Side-chain requirements of a minibinder for the ferric uptake regulation protein

The target is the ferric uptake regulation protein from the Bacteroidota/Chlorobiota group: MAQHTDLDTLKQQFADFLKRKKYRNTQERYKVLDRIAELDRHFSADELYVYMNTHGDRISRATIYSTLDLLTKCNILMKHRFQGDSAHYELSSRMPDHDHLICIECGRITEFREKTIDEIRQRVSEELGFRPLSHSLQIFAVCKDPVNCEYNKGE

The starting design is a helical minibinder of 63 residues: GMTPLELARFLMPDVDPNDDQALGDLREYLASQAEPGDEALRREYDEAYEQAKREREARRAAQ

The two are predicted to dock like this:
Amino acid sequence: MAQHTDLDTLKQQFADFLKRKKYRNTQERYKVLDRIAELDRHFSADELYVYMNTHGDRISRATIYSTLDLLTKCNILMKHRFQGDSAHYELSSRMPDHDHLICIECGRITEFREKTIDEIRQRVSEELGFRPLSHSLQIFAVCKDPVNCEYNKGE
Amino acid sequence: GMTPLELARFLMPDVDPNDDQALGDLREYLASQAEPGDEALRREYDEAYEQAKREREARRAAQ
Repeated sequence: MAQHTDLDTLKQQFADFLKRKKYRNTQERYKVLDRIAELDRHFSADELYVYMNTHGDRISRATIYSTLDLLTKCNILMKHRFQGDSAHYELSSRMPDHDHLICIECGRITEFREKTIDEIRQRVSEELGFRPLSHSLQIFAVCKDPVNCEYNKGE
Repeated sequence: GMTPLELARFLMPDVDPNDDQALGDLREYLASQAEPGDEALRREYDEAYEQAKREREARRAAQ
């Protein structure tokens, strides 16, 4: 997926998926996609709900939850279960750029890219007889200095 | 996470009770939270949908 996939391309991809799977093609679902593209970061369903209602979109929670599910199924979004209570989402176009390191105590999520992980994906897949397409790696850790953790200083 | 019933109760109030398609979409969304092959959990989500729907109908009738 290109890093700068434009919104019109995403909308066409979503429309094709909805038609192929015989889901309703409602304007509310495209409004959700518009707002996701504006955010261009990780978000939870609740964050998106608040964001959209602040913009006056008047979108139900049910519509948001179901649309996030559909966008994940057609690979426009990646769903992460970093830690605990709620899923977080981001545009899949961001995924070739990074993996995630999660503090299990404070919840800090740090994006990183390490080329050696890419190489391991390739080698292991080929050794086992597969052609690799992607990977998703999460590292769970604790902050070395939780008292001085920048994430905790403002929260 | 929310239990199946907690999730159904959380989502049901925002759905227009006269929009059968939206209600169907909610039902399918809830059922889809069970992994393929986990029919017991799928039934739990279906039951949660029906319970939440009955609860909303009872509340509206009492108003």

The site combines a mostly helical stretch of the target, from S60 to D69, with two arginines, R24 in a loop and R29 in another helix. The binder's first helix and the following loop meet target S60, R61, A62 and Y65, while its second helix faces target R24, R29, Y65, S66 and D69. All structures and binding outcomes described here are computed, not measured. Each variant is compared with the parent sequence, meaning the best design at that point.

(1) L11W replaces a leucine in the binder's first helix that rests against target R61, A62 and Y65. Predicted affinity decreases sharply. The variant cannot be placed reliably on the target, so its contacts are unknown, but the indole ring is probably too large for the space that leucine fills.

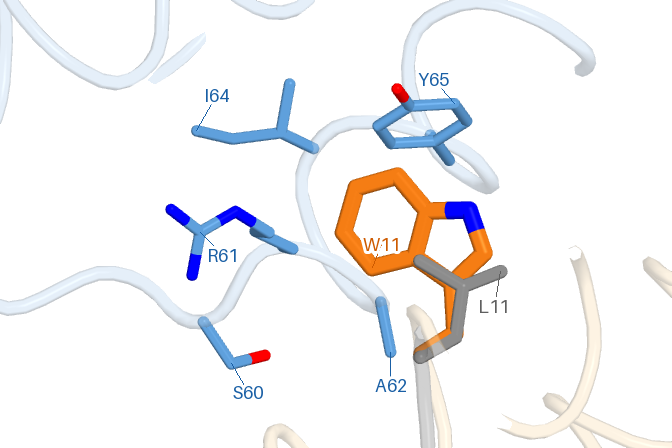
L11W beside target R61, A62 and Y65, with the old side chain in gray, the new one in orange and target residues in blue. Dashes in these pictures mark polar contacts in a single prediction; the text follows the consensus of the predictions, so the two can differ.

(2) G24L adds a side chain to the binder's second helix, where glycine makes no consistent contact with the target. The mutation is computed to be unfavorable. No well-defined complex emerges, and the contacts do not explain the loss.

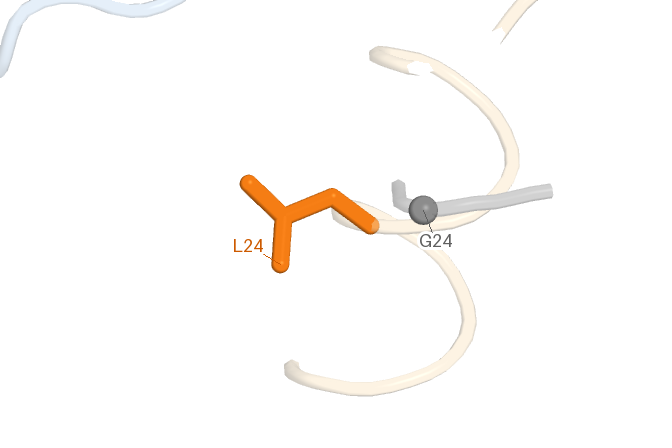
G24L in the binder, with no target residue near enough to be drawn.

(3) Q21E converts an amide to a carboxylate in the second helix, where the glutamine lies against target R24. Predicted affinity is lower, and the binding mode becomes uncertain. An acid might seem a natural partner for arginine, but the binder already carries D19, D20 and D25 nearby, and further negative charge may unsettle this segment.

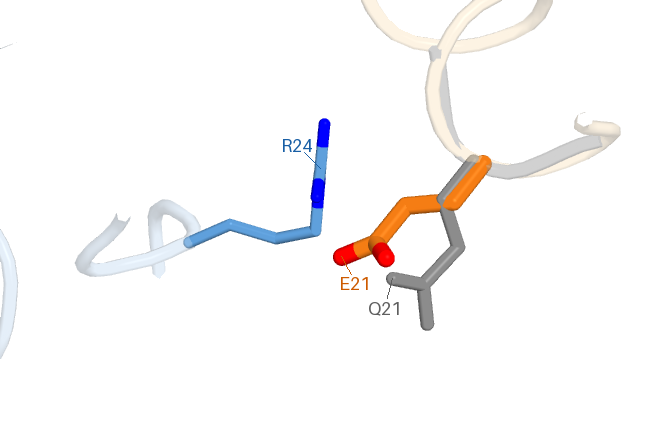
Q21E beside target R24.

(4) S32K puts a long, positive side chain in place of a second-helix serine that only grazes target D69 and K73. The variant underperforms in silico by a wide margin and has no dependable docked structure. Crowding, or repulsion from target K73, may outweigh any attraction to target D69.

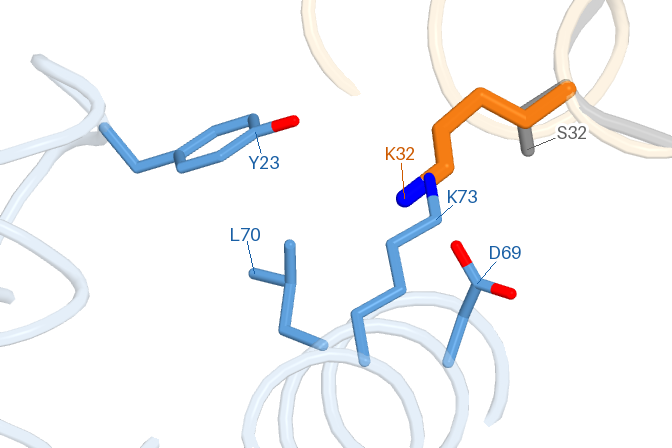
S32K with target Y23, D69, L70 and K73.

(5) P13E replaces a proline at the end of the first helix that has no persistent contact with the target. Predicted affinity increases, and the variant becomes the parent sequence. The glutamate makes no steady contact either, but binder D14 gains a hydrogen bond to target Y49 and binder L26 settles against target A62, while binder D19 approaches the like-charged target E28. The benefit therefore appears indirect: removing the proline ring may let the backbone seat neighboring residues better.

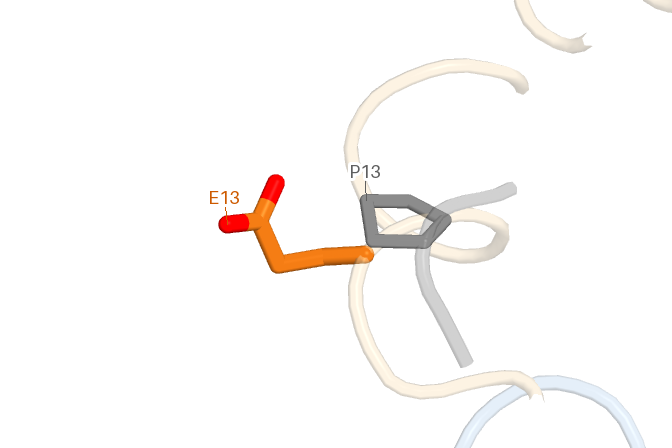
P13E in the binder, with no target residue close enough to appear.

(6) D14G, V15I and E28K are introduced together. In the binder's loop, D14 hydrogen-bonds to target Y49 and the R61 backbone, lies against S60 and R61, and forms a salt bridge with R61, while binder V15 only brushes target S60 and A62. Binder E28, in the second helix, touches target Y23 and pairs with target R29. The combination is predicted to be deleterious. Binder I15 reaches target A62, and binder K28 keeps the Y23 contact and bonds to the backbone of target K22, but both salt bridges disappear, as do the hydrogen bonds of D14 and one from binder S32 to target D69. These losses plausibly outweigh the gains, although no single mutation can be blamed.

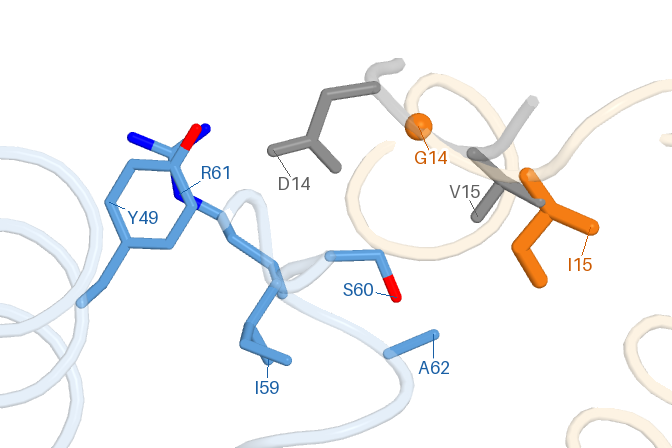
D14G and V15I with target Y49, S60, R61 and A62.

(7) G24L is now made in the parent sequence carrying E13, where the glycine lightly touches target R24. Predicted affinity is higher, and the mutation is retained. The leucine lies against target R24, binder Q21 gains a hydrogen bond to that arginine, and binder D25 contacts and hydrogen-bonds to target T63. Since the same mutation is unfavorable in variant 2, its value depends on P13E, which may position the helix so that leucine can reach the arginine.

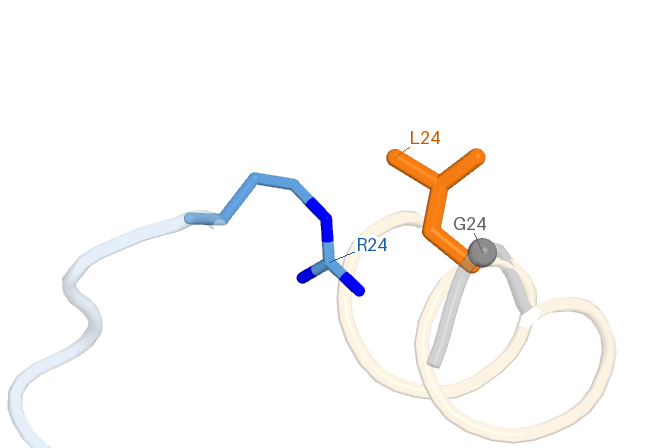
G24L beside target R24.

(8) D14H alters the loop aspartate that hydrogen-bonds to target Y49 and the R61 backbone and rests on S60 and R61. The mutation is computed to be strongly unfavorable, leaving no reliable model of the complex. A bulkier, largely neutral imidazole probably cannot reproduce the interactions of a compact carboxylate.

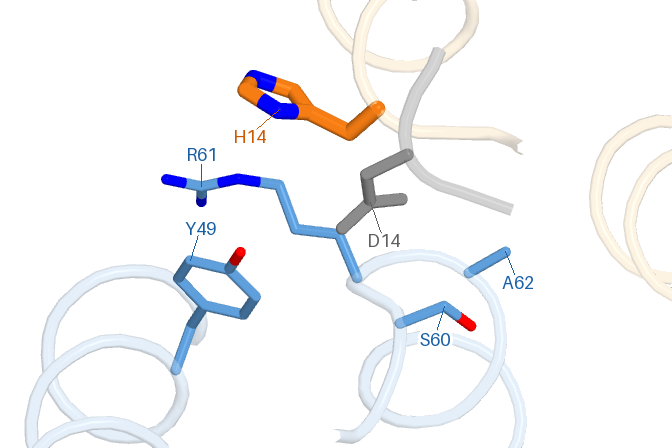
D14H with target Y49, S60, R61 and A62.

(9) F10Y, V15A and E57M change three regions of the binder. F10, in the first helix, lies against target R61 and Y65; V15, in the loop, makes marginal contact with target S60 and A62; and E57, in the third helix, has no steady partner on the target. The variant outperforms the parent sequence in silico, and all three mutations are carried forward. Binder Y10 gives up packing with target Y65 but stays against R61 and hydrogen-bonds to both D46 and R61. Binder A15 only skims target S60, and binder M57 makes no lasting contact. Elsewhere, binder L11 gains a main-chain hydrogen bond with target A62 and binder E13 a salt bridge with target R61, while binder D14 loses its packing with S60 and R61 and its bond to the R61 backbone. The new hydroxyl is a plausible source of the gain, but its effect is not isolated.

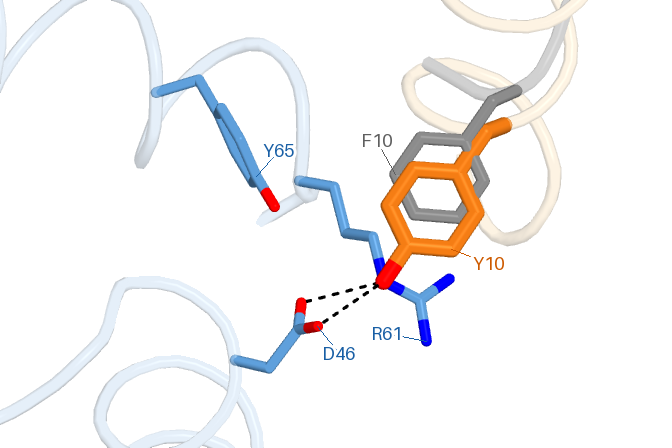
F10Y with target D46, R61 and Y65.

(10) D25Y replaces a second-helix aspartate that forms salt bridges with target R24 and R29, hydrogen-bonds to T63, touches T63 and S66, and sits near target E28. Predicted affinity is much lower. The tyrosine contacts target Y23, S66 and L70 and bonds to D69, but the salt bridges are gone, and binder Q21, L24 and E28 all lose polar links to target R24. The aspartate thus seems to organize a network that the new aromatic contacts cannot replace.

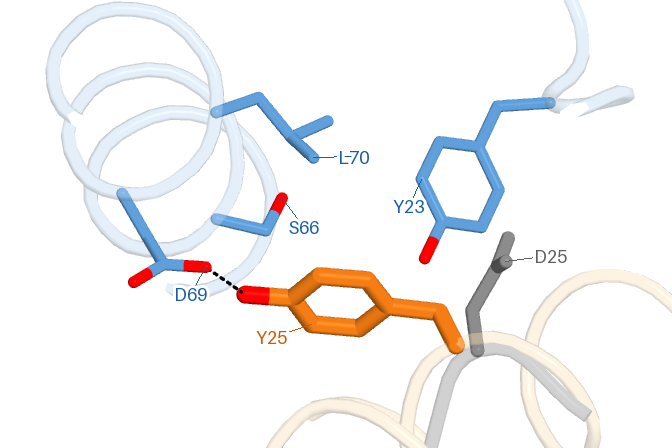
D25Y with target Y23, S66, D69 and L70.

(11) D19P, L24R and Y29E are combined. Binder D19 lies in the loop near target E28, binder L24 meets target R24 through packing and a backbone hydrogen bond, and binder Y29 rests on target Y65, S66 and D69. The set is predicted to be highly deleterious, and no clear binding mode remains. Arginine beside target R24 and glutamate beside target D69 could each be repelled, and proline could distort the loop, but these effects cannot be separated.

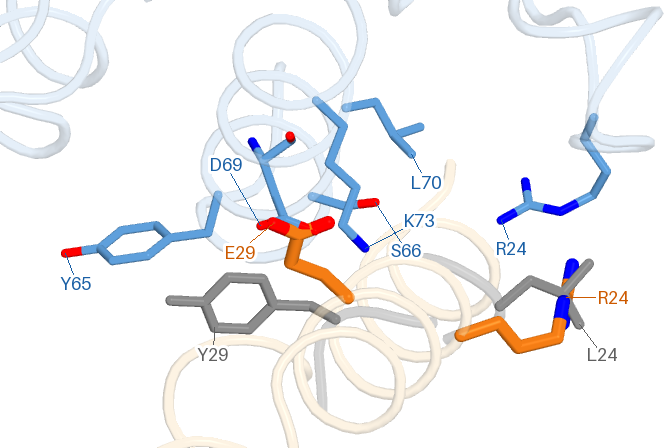
Y29E and L24R with target R24, Y65, S66 and D69.

(12) Y29F removes only the hydroxyl from the second-helix ring lying across target Y65, S66 and D69. Predicted affinity decreases greatly. Phenylalanine touches the same residues, so the local contacts do not explain the result. Farther away, binder L11, E13 and Q21 lose their polar links to target A62, R61 and R24, respectively, while binder D14 returns to target S60 and the R61 backbone. The hydroxyl may help set the orientation of the whole binder.

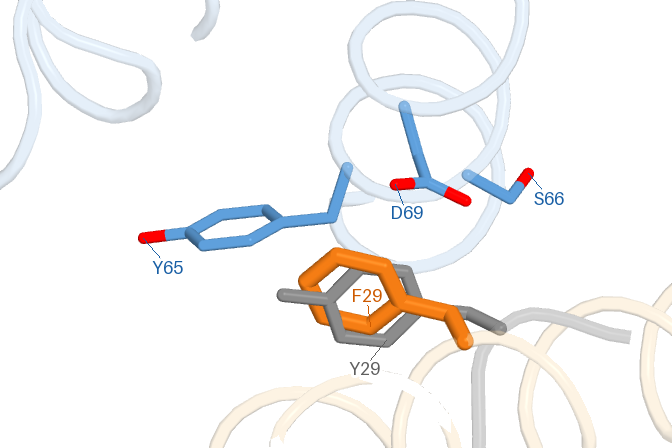
Y29F with target Y65, S66 and D69.

(13) D14L substitutes a hydrocarbon of similar shape for the loop aspartate, which now touches and hydrogen-bonds to target Y49 and pairs with target R61. The variant underperforms severely in silico, and its position on the target is unresolved. Leucine can form neither the hydrogen bond nor the salt bridge, which suggests that shape alone is insufficient here.

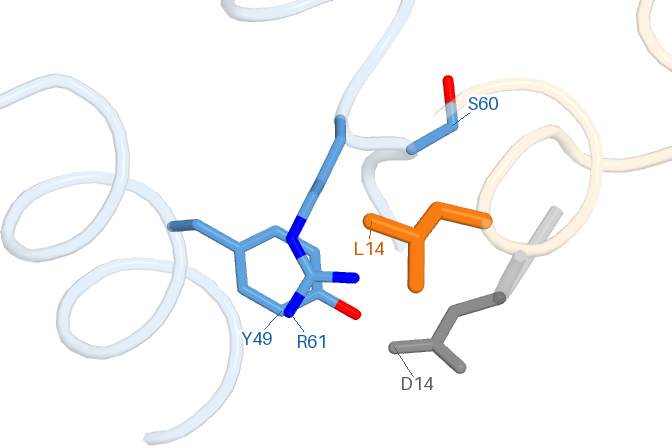
D14L with target Y49, S60 and R61.

(14) A22L enlarges a second-helix alanine that is in slight contact with target S60, A62 and T63. Predicted affinity is far lower, with no convincing bound arrangement. The alanine probably occupies a tight gap, where leucine would hold the two proteins apart. Light contact need not mean spare room.

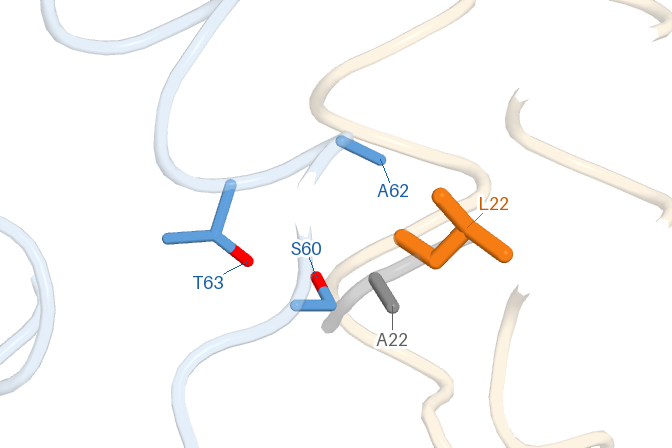
A22L with target S60, A62 and T63.

(15) L11Y, E13M and L24E alter both interface helices. Binder L11 sits against target R61, A62 and Y65 and shares a main-chain hydrogen bond with A62, binder E13 pairs with target R61, and binder L24 has its packing and backbone bond with target R24. Together they are computed to be very unfavorable, and the complex is poorly defined. A ring at position 11 may crowd the site, as suggested for tryptophan, although the loss of a charge at 13 or a nonpolar surface at 24 could also contribute.

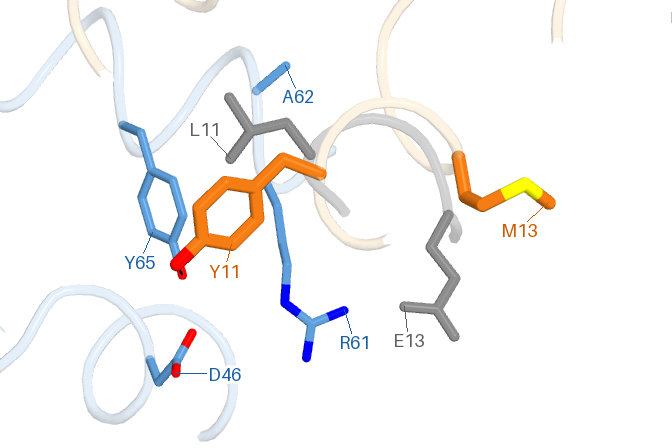
L11Y and E13M with target D46, R61, A62 and Y65.

(16) E28R reverses the charge of the binder glutamate that lies against target Y23 and forms salt bridges with target R24 and R29. Predicted affinity decreases steeply. The arginine keeps the Y23 contact but neither bridge. Binder L11 also loses its hold on target A62, and binder Q21 its bond to target R24. New hydrogen bonds from binder G1 to target D85 and from binder D14 to the target R61 backbone do not compensate. The two target arginines most likely call for an opposite charge here, which also fits the result with lysine in variant 6.

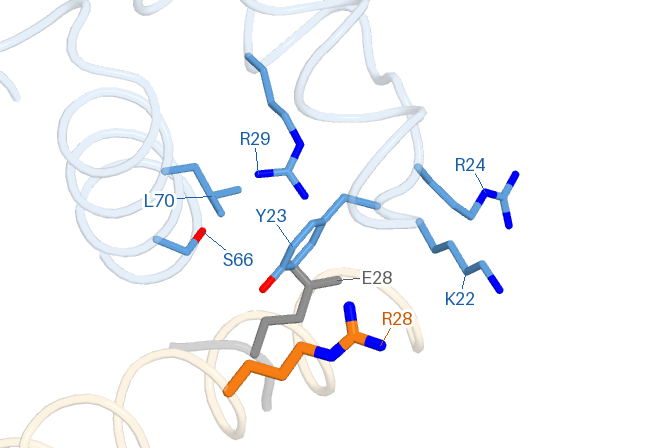
Binder E28R with target Y23, R24 and R29.

(17) L24E, D25N and Y29T all fall in the second helix. Binder L24 lies along target R24, binder D25 links target R24, R29 and T63, and binder Y29 covers target Y65, S66 and D69. The variant is predicted to be strongly deleterious and yields no trustworthy complex. Neutralizing the aspartate and removing two large packing surfaces probably weakens several contacts at once, in unknown proportions.

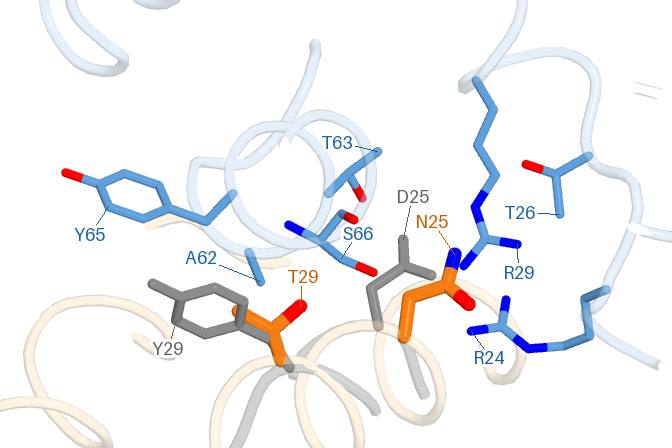
D25N and Y29T with target R24, R29, T63, Y65 and S66.

(18) D14Y, L24W and Y29W place larger aromatic side chains where the binder meets target Y49 and R61, target R24, and target Y65, S66 and D69, respectively. Predicted affinity is much lower, and the binder has no well-supported placement. Excess bulk and loss of the position 14 carboxylate are both reasonable explanations.

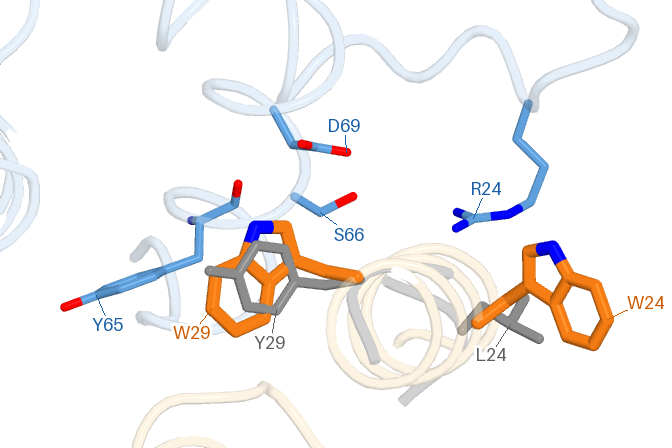
Y29W and L24W with target R24, Y65, S66 and D69.

The best design overall is variant 9, which carries F10Y, P13E, V15A, G24L and E57M. Its interface is modelled with confidence, and its predicted affinity is far higher than that of the starting design. Its sequence is: GMTPLELARYLMEDADPNDDQALLDLREYLASQAEPGDEALRREYDEAYEQAKRERMARRAAQ

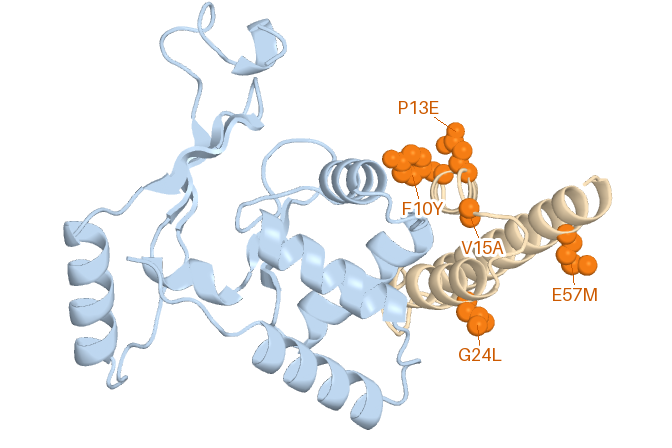
The whole final complex, with the target in pale blue, the binder in pale orange and the side chains that differ from the start as orange spheres.

The predictions favor a binder that meets the target's arginines with precisely placed acids. Binder D25 and E28 pair with target R24 and R29, with D25 also bonding to target T63. Binder E13 and D14 pair with target R61, with D14 also bonding to target Y49. Every variant that replaces binder D14, D25 or E28 has lower predicted affinity. Negative charge is not useful everywhere, however, since glutamine is preferred to glutamate at binder position 21.

Around these charges, the predictions favor closely fitted side chains: leucine at binder position 11 against target R61, A62 and Y65, tyrosine with its hydroxyl at position 29 against target Y65, S66 and D69, and leucine at position 24 against target R24, provided that glutamate has replaced proline at 13. Tyrosine at binder position 10 adds hydrogen bonds to target D46 and R61, although its support comes only from a combined variant. The computed outcomes argue against aromatic bulk at binder position 11, long side chains in place of the small A22 and S32, and positive charge facing the target's arginines.